User: The target is a YfiR family protein from Aliivibrio fischeri: MKAVYLFRFAFLTSWGEFAPSNKQFNFCSELDLDVSNTLQALITKKPTQANYIPYSSVKDLEREACHVIYISTQDPSIINTFKISQPHALLIGDGQPFITAGGMIAFIKVNNRIKPLISLHNIKPTELSLRSQLLSVSEIATNEESL

The starting design is a 75-residue minibinder: MNFDVYLQVRGHRIPYSADVPETVPLSQDEVIELMLTYLDAKLDAQETLANGGRGVERVRRRLRRLRRLVARALQ

The two are predicted to dock like this:
């Protein structure tokens, strides 16, 4: 379920001037994760809509303009490095600690279901906005839960 | 009685049988399309579920069916 959420997040976001000119979203995801492998399989079947960009470290993305970045760590220094280098990307990870560390969307489990936890506070600097359909299926973090 | 049926999902036919275990063998591509269909159904249903009224129960049944299929496909 995480991989299909990641894919749909790009299409449930209002990108404004940061929308891809070629209409293909760049999905940047860590190598060797089950989520990343499933996302790659999804994107391979939809090449006119998306590009899959694997990475091992922040440096691997220096020359890429990412729209969606999946990050397995909750380290605030790594998340902040992505915010500086990719200021108009959605930073997505797992668990409430990811949001507290400055992340924008985190996958949480509610009654054994994957659900997005969204920090509107942490999204605001990106100049992106999320469509109401996504907000309606998500938990919204308080300012206290955000960085 | 036992019936074999197919779910039409985003241009794909996903096999489903009411009288056999719901764990029907699906390819990776079929599992992905089933998951996308479930997510899109949830997103499209939010206005109807939030406002109530006609069709709420039909929408809930469809979401429960899709959720069960996704859960079985991921076991």
């Amino acid at each position: 379920m995480k991989a299909v959420y990641l894919f749909r997040f790009a299409f449930l976001t209002s990108w404004g001037e940061f929308a891809p000119s070629n209409k293909q979203f760049n999905f940047c995801s860590e190598l060797d994760l089950d989520v990343s492998n499933t996302l790659q399989a999804l994107i391979t079947k939809k090449p006119t809509q998306a590009n899959y960009i694997p990475y091992s470290s922040v440096k691997d993305l220096e020359r890429e303009a990412c729209h969606v970045i999946y990050i397995s760590t909750q380290d605030p220094s790594i998340i902040n490095t992505f915010k500086i280098s990719q200021p108009h990307a959605l930073l997505i990870g797992d668990g409430q600690p990811f949001i507290t560390a400055g992340g924008m969307i985190a996958f949480i489990k509610v009654n054994n279901r994957i659900k997005p936890l969204i920090s509107l506070h942490n999204i605001k600097p990106t100049e992106l906005s999320l469509r109401s359909q996504l907000l309606s299926v998500s938990e919204i973090a308080t300012n206290e839960e955000s960085l | 009685m036992n019936f074999d049926v197919y779910l039409q999902v985003r241009g794909h036919r996903i096999p489903y049988s009411a009288d056999v275990p719901e764990t029907v063998p699906l390819s990776q591509d079929e599992v992905i399309e089933l998951m996308l269909t479930y997510l899109d159904a949830k997103l499209d249903a939010q206005e109807t579920l939030a406002n109530g009224g006609r069709g709420v129960e039909r929408v809930r049944r469809r979401l429960r069916r899709l959720r069960r299929l996704v859960a079985r496909a991921l076991q």

How does it sit on the target?

Model: Mostly through its first helix. Binder I32, M35, L36, Y38, L39 and L43 form a largely hydrophobic face that runs from target T38 and L42, past M1, V4, Y5 and R8, to L12 and V137. Alongside it, binder D29, E33 and D40 form salt bridges with target K45, K46 and R8, respectively. All structures here, and all gains, losses and neutral effects, are computed rather than measured.

User: Does E33K undermine what the starting design already does well?

Model: Yes, it is predicted to undermine it badly. Binder E33 pairs with target K46, and the lysine variant has no reliable binding pose. Replacing an attraction with neighbouring positive charges is the likely cause.

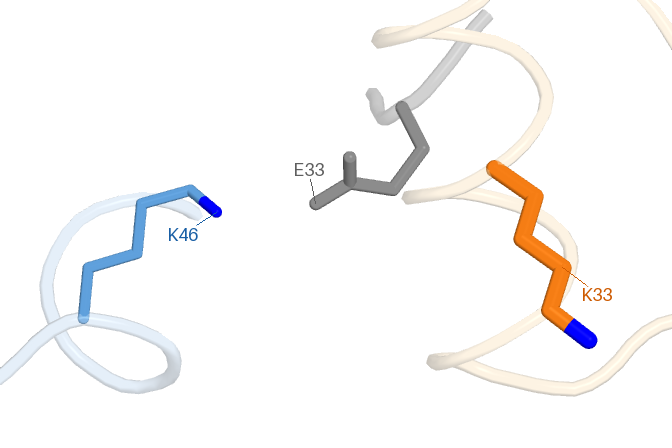
E33K overlaid on the earlier pose beside target K46, with the old side chain gray, the new one orange and the target blue. In every panel, a dashed line is a polar contact in that particular model; only those that persist from model to model count as bonds in the text.

User: True or false: L36F makes this a weaker binder.

Model: True, predicted binding is much weaker. Binder L36 rests against target V4, R8 and L42 in the middle of the interface. With phenylalanine the binder cannot be placed with confidence, perhaps because a broad, rigid ring fits poorly among them.

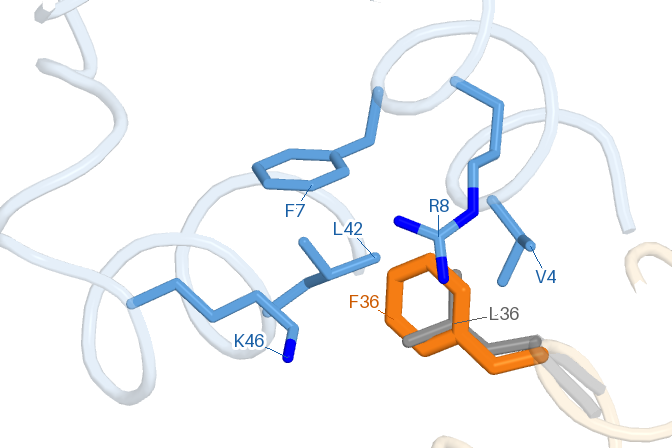
L36F with target V4, F7, R8, L42 and K46.

User: Choose one label for L36M: beneficial, detrimental or neutral.

Model: Beneficial, with a large predicted gain, so this becomes the best design so far. Methionine meets the same target V4, R8 and L42, but contacts shift elsewhere. Target R113 gains a salt bridge from binder D4 and a hydrogen bond from binder Y38, while binder Q46 reaches target Q133. In exchange, binder D29 and I32 stop packing against target K45 and A41, respectively, and binder E33 loses its salt bridge. A flexible, unbranched side chain may let the whole binder settle differently.

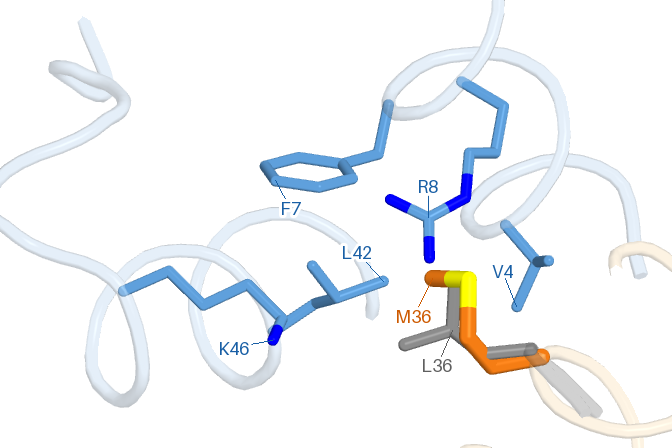
L36M with target V4, F7, R8, L42 and K46.

User: Could adding Q28Y weaken the interaction?

Model: Yes, it is expected to weaken it greatly. Binder Q28 only grazes target N37, T38 and A41, yet tyrosine leaves no convincing pose. This edge of the site may suit a flexible polar side chain better than a more hydrophobic one.

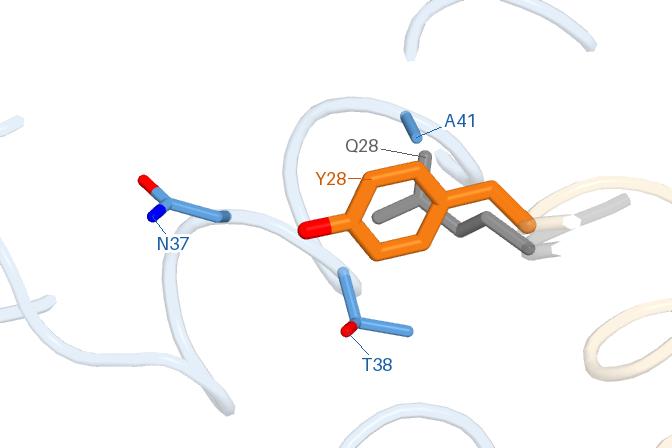
Q28Y beside target N37, T38 and A41.

User: What does M36A/Q46E do to affinity?

Model: It sharply lowers predicted affinity. Binder M36 lies against target V4, R8 and L42, and binder Q46 against target Q133 and S136, whereas the variant's placement is uncertain. Alanine probably leaves a hollow, and glutamate adds a charge that is costly to shield from water. Either or both could be responsible.

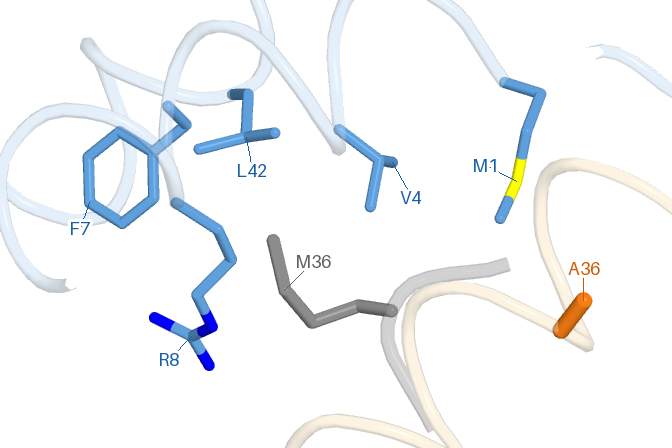
M36A overlaid on the earlier pose, with target M1, V4, F7, R8 and L42.

User: Does M36L/D40K undermine the best design so far?

Model: Yes, severely in the predictions, and no dependable pose emerges. Restoring leucine gives up the methionine that helps beside target V4, R8 and L42. D40K also replaces the salt bridge to target R8 with a likely repulsion, although its share of the loss cannot be separated.

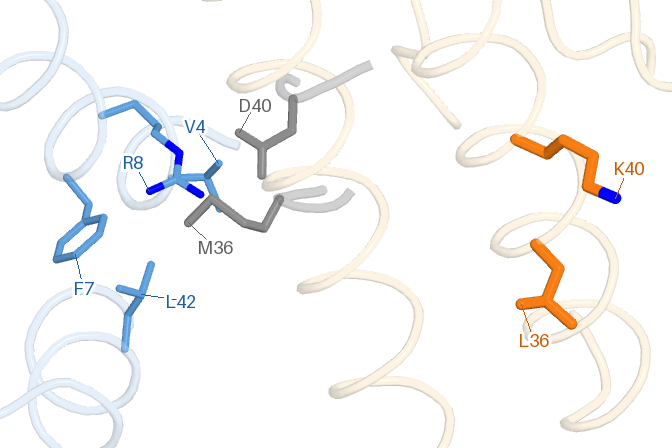
M36L/D40K overlaid on the earlier pose, with target V4, F7, R8 and L42.

User: True or false: K42E weakens binding.

Model: True, computed binding falls steeply. Binder K42 only brushes target Y5 and V137, but with glutamate the complex is no longer well defined. Such light contacts do not explain so large an effect from reversing the charge.

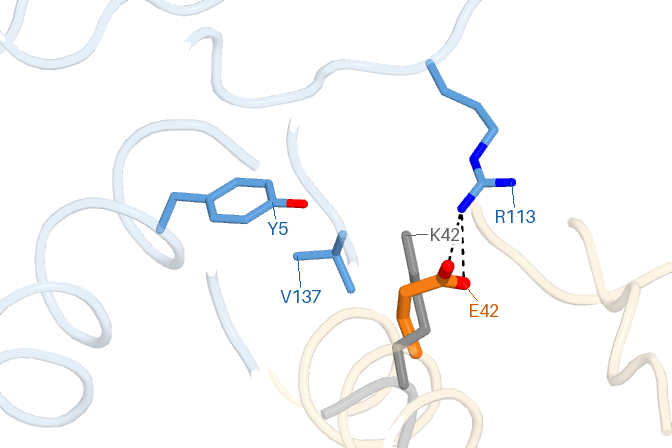
K42E with target Y5, R113 and V137.

User: Is Q28L beneficial, detrimental or neutral?

Model: Strongly detrimental, by prediction. Leucine replaces the glutamine that skims target N37, T38 and A41, and the binder has no clear placement. Since tyrosine fares similarly, losing the polar amide may matter more than the shape of its replacement.

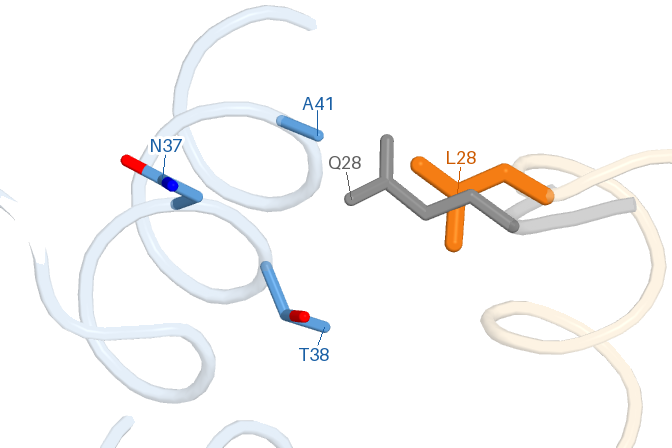
Q28L beside target N37, T38 and A41.

User: Could L39M weaken the interaction?

Model: Yes, the modelled interaction is far weaker. Binder L39 touches target V4, Y5 and R8. Methionine keeps V4 and Y5 but loses R8, and a new contact between binder M36 and target F7 does not compensate. Leucine's branched end may be what fits against the arginine, whose hydrocarbon stem offers a packing surface.

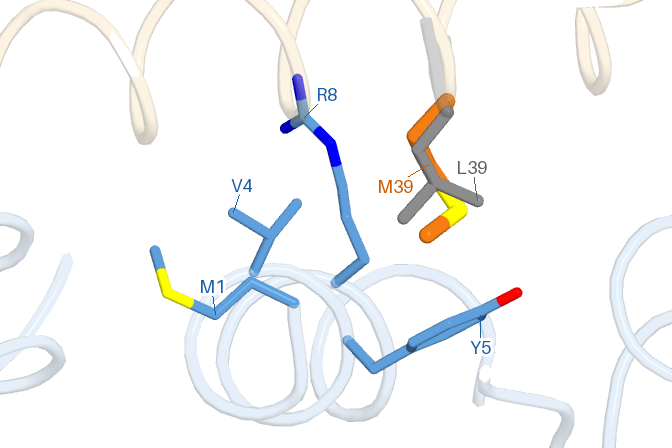
L39M with target M1, V4, Y5 and R8.

User: What does Q46Y do to affinity?

Model: It lowers expected affinity a great deal. Binder Q46 sits against target Q133 and S136, and the tyrosine variant lacks a trustworthy pose. The ring is plausibly too bulky for this polar patch.

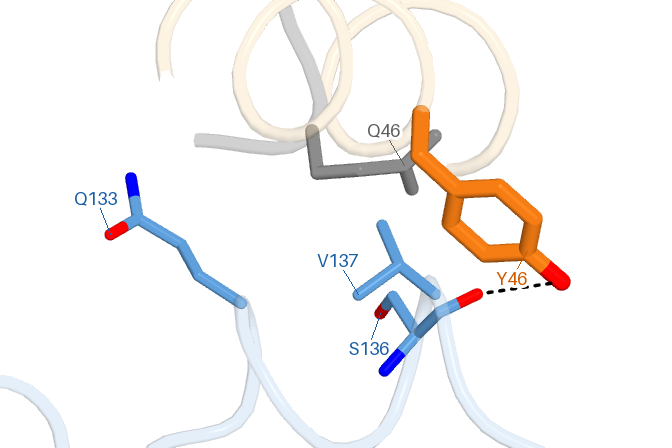
Q46Y with target Q133, S136 and V137.

User: Does D40E/K42M undermine what already works?

Model: Yes, the predicted loss is large, and the binding arrangement becomes uncertain. Glutamate keeps the charge of binder D40, but its extra length may spoil the salt bridge to target R8. Methionine removes the charge of binder K42 near target Y5 and V137. This variant cannot show which mutation matters more.

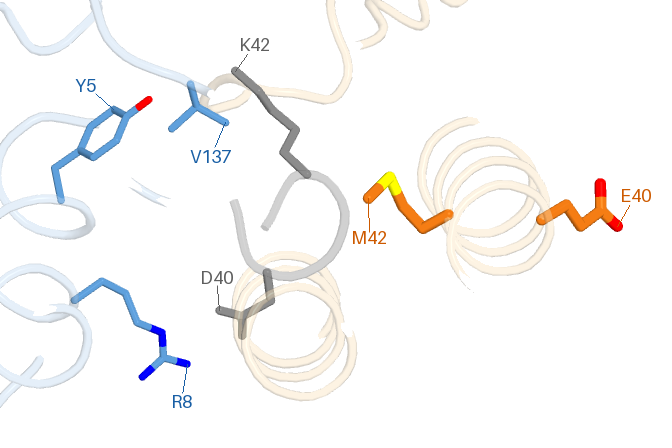
D40E/K42M overlaid on the earlier pose, with target Y5, R8 and V137.

User: True or false: M35Q makes the binder weaker.

Model: False, it is predicted to bind more strongly, and M35Q joins L36M in the best design so far. Glutamine preserves methionine's packing against target M1 and V4 and adds a hydrogen bond to the backbone of M1. Binder M36 also picks up target F7. The gain plausibly comes from a side chain of similar reach whose amide can satisfy a polar backbone group.

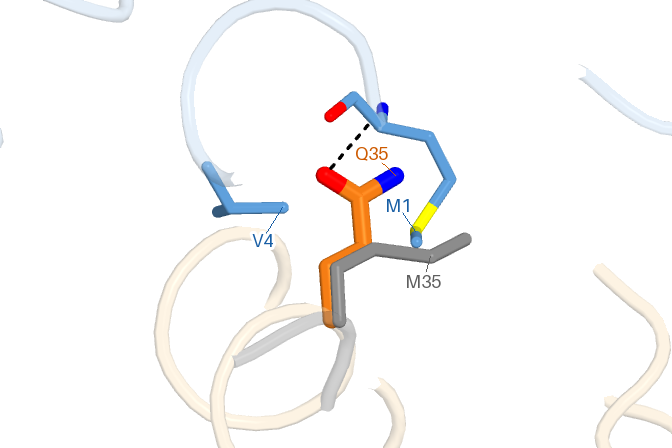
M35Q beside target M1 and V4.

User: Which label fits N2R/A45V: beneficial, detrimental or neutral?

Model: Beneficial in the predictions, so both mutations are carried forward. Binder N2, on the first strand, has only glancing contact with target R113, and arginine puts a like charge near it. Binder position 45 has no steady target contact as either alanine or valine. The contacts do not explain the improvement, and this variant alone credits neither mutation.

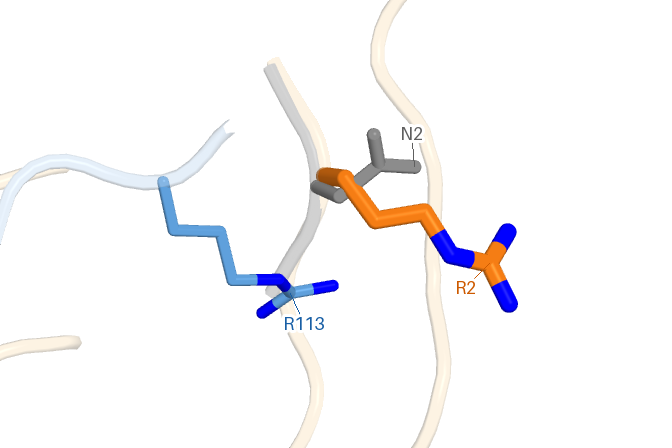
N2R beside target R113.

User: Could I32M weaken the interaction?

Model: Yes, a large weakening is expected. Binder I32 nestles against target T38 and L42, while methionine yields no reliable pose. This spot seems to prefer a compact, branched side chain, so methionine's benefit at binder position 36 does not transfer one helical turn away.

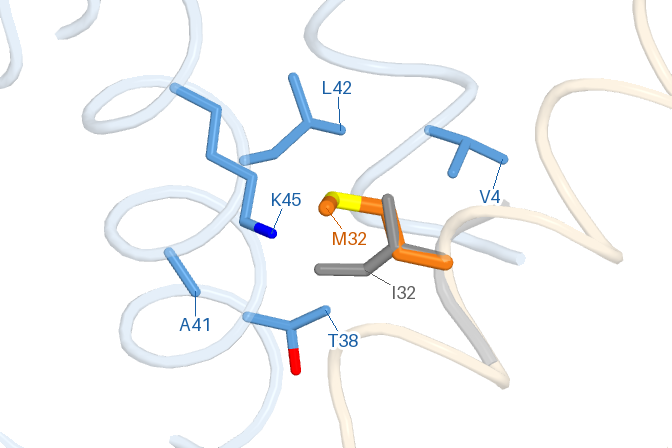
I32M overlaid on the earlier pose, with target V4, T38, A41, L42 and K45.

User: What does D40L do to affinity?

Model: Computed affinity drops sharply. Leucine cannot replace the salt bridge between binder D40 and target R8, and the binder's position becomes doubtful. Because D40 changes alone here, this is more direct evidence that the arginine favors an acidic partner.

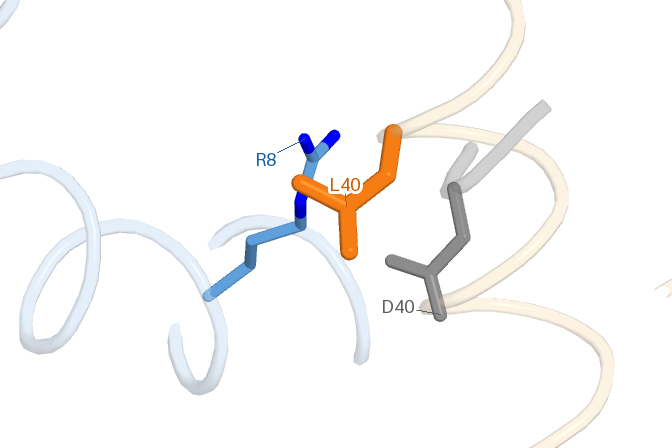
D40L beside target R8.

User: Does L43Q undermine the best design so far?

Model: Yes, it is predicted to set it back a long way. Binder L43 fits among target L12, Q133 and V137, and glutamine gives no convincing complex. An amide in this largely nonpolar patch probably gives up water without finding enough hydrogen bonds in return.

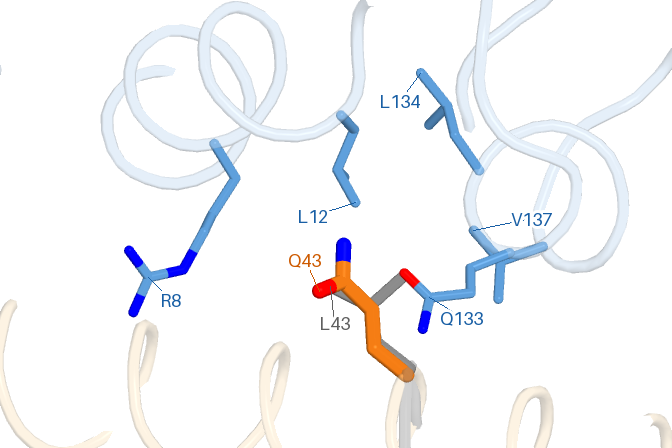
L43Q overlaid on the earlier pose, with target R8, L12, Q133, L134 and V137.

User: True or false: L39V/Q46S weakens binding.

Model: True, predicted binding is weaker, though less drastically. Valine at binder position 39 keeps target V4 and Y5 but loses R8, as methionine does. Serine trades glutamine's packing for hydrogen bonds to target S136 and the backbone of Q133. The new bonds apparently do not offset the lost packing, but neither mutation's effect is isolated.

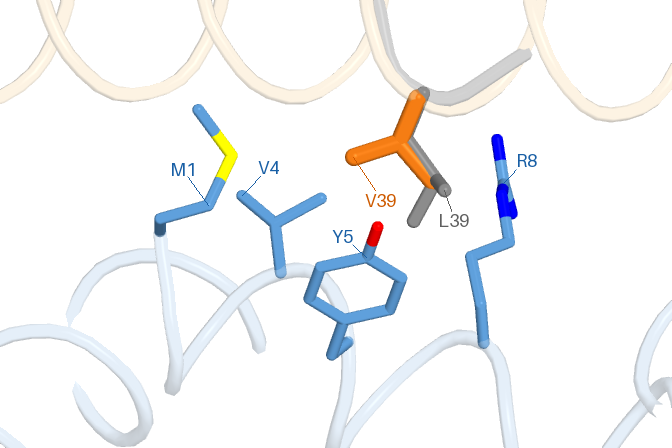
L39V with target M1, V4, Y5 and R8.

User: Choose a label for L43G: beneficial, detrimental or neutral.

Model: Detrimental, with a large computed loss. Glycine removes the side chain that covers target L12, Q133 and V137, and no clear pose remains. It may also loosen the helix, but together with L43Q it points to a need for hydrophobic bulk.

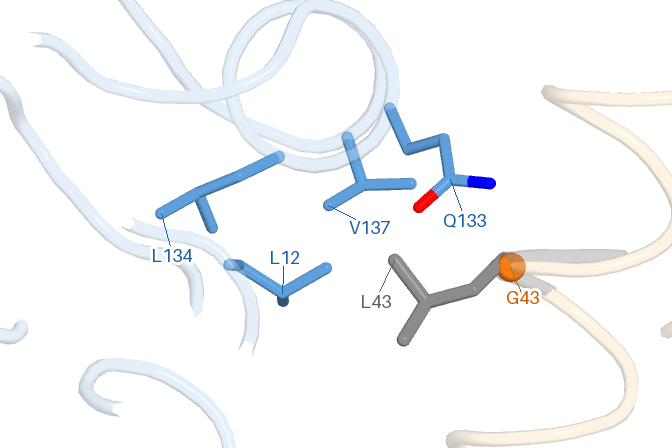
L43G overlaid on the earlier pose, with target L12, Q133, L134 and V137.

User: Could R2N weaken the interaction?

Model: Unlikely; predicted binding stays similar, and the best design so far keeps R2. Restoring asparagine removes the like charge near target R113 and gives a backbone hydrogen bond to that residue. Since the arginine is dispensable, A45V probably accounts for the gain from N2R/A45V, by a route the contacts do not reveal.

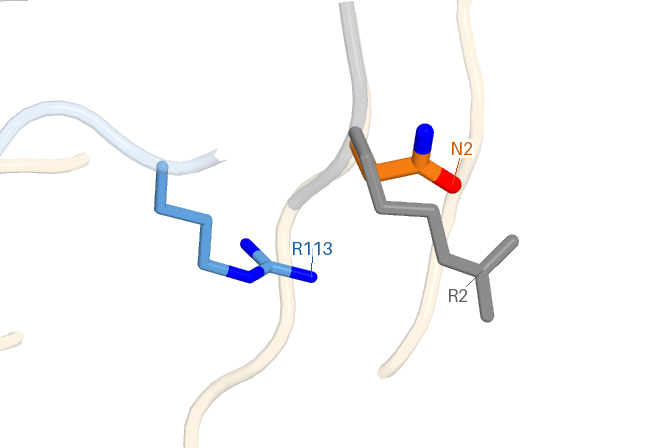
R2N beside target R113.

User: Which design is best overall?

Model: The one carrying N2R/M35Q/L36M/A45V, which has a confidently modelled interface and is predicted to bind far better than the start: MRFDVYLQVRGHRIPYSADVPETVPLSQDEVIELQMTYLDAKLDVQETLANGGRGVERVRRRLRRLRRLVARALQ

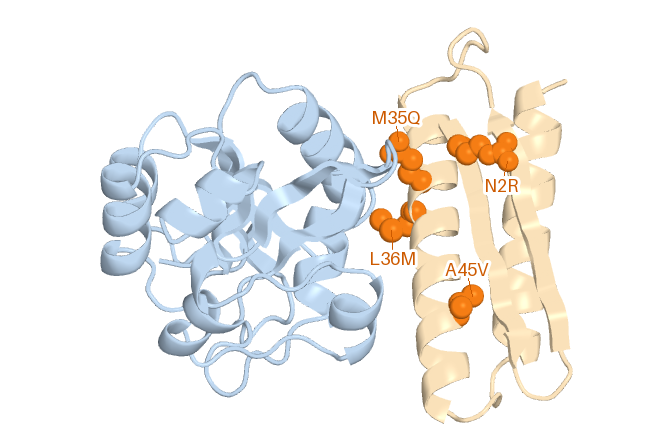
The whole final complex, with the target pale blue, the binder pale orange and the side chains of N2R/M35Q/L36M/A45V as orange spheres.

User: What does this target want from a binder?

Model: The predictions favor a helix with closely fitted aliphatic side chains. These are binder I32 against target T38 and L42, flexible M36 against target V4, F7, R8 and L42, L39 against target V4, Y5 and R8, and L43 against target L12, Q133 and V137. Shape appears to matter as well as hydrophobicity, since methionine helps at position 36 but hurts at 32 and 39.

Around that core, they favor polar partners: binder Q35 for the backbone of target M1, acidic D40 for target R8, and glutamines at binder positions 28 and 46. The final model also pairs binder D29 with target K45, and binder D4 and Y38 with target R113, though no variant tests those binder positions.

On the binder, the predictions argue against aromatic rings at 28, 36 and 46, leucine at 28 or 40, and a polar or missing side chain at 43. They also disfavor charge reversal at 42 and, at least in the starting design, at 33. Even a residue in light contact with this target is not necessarily free to change.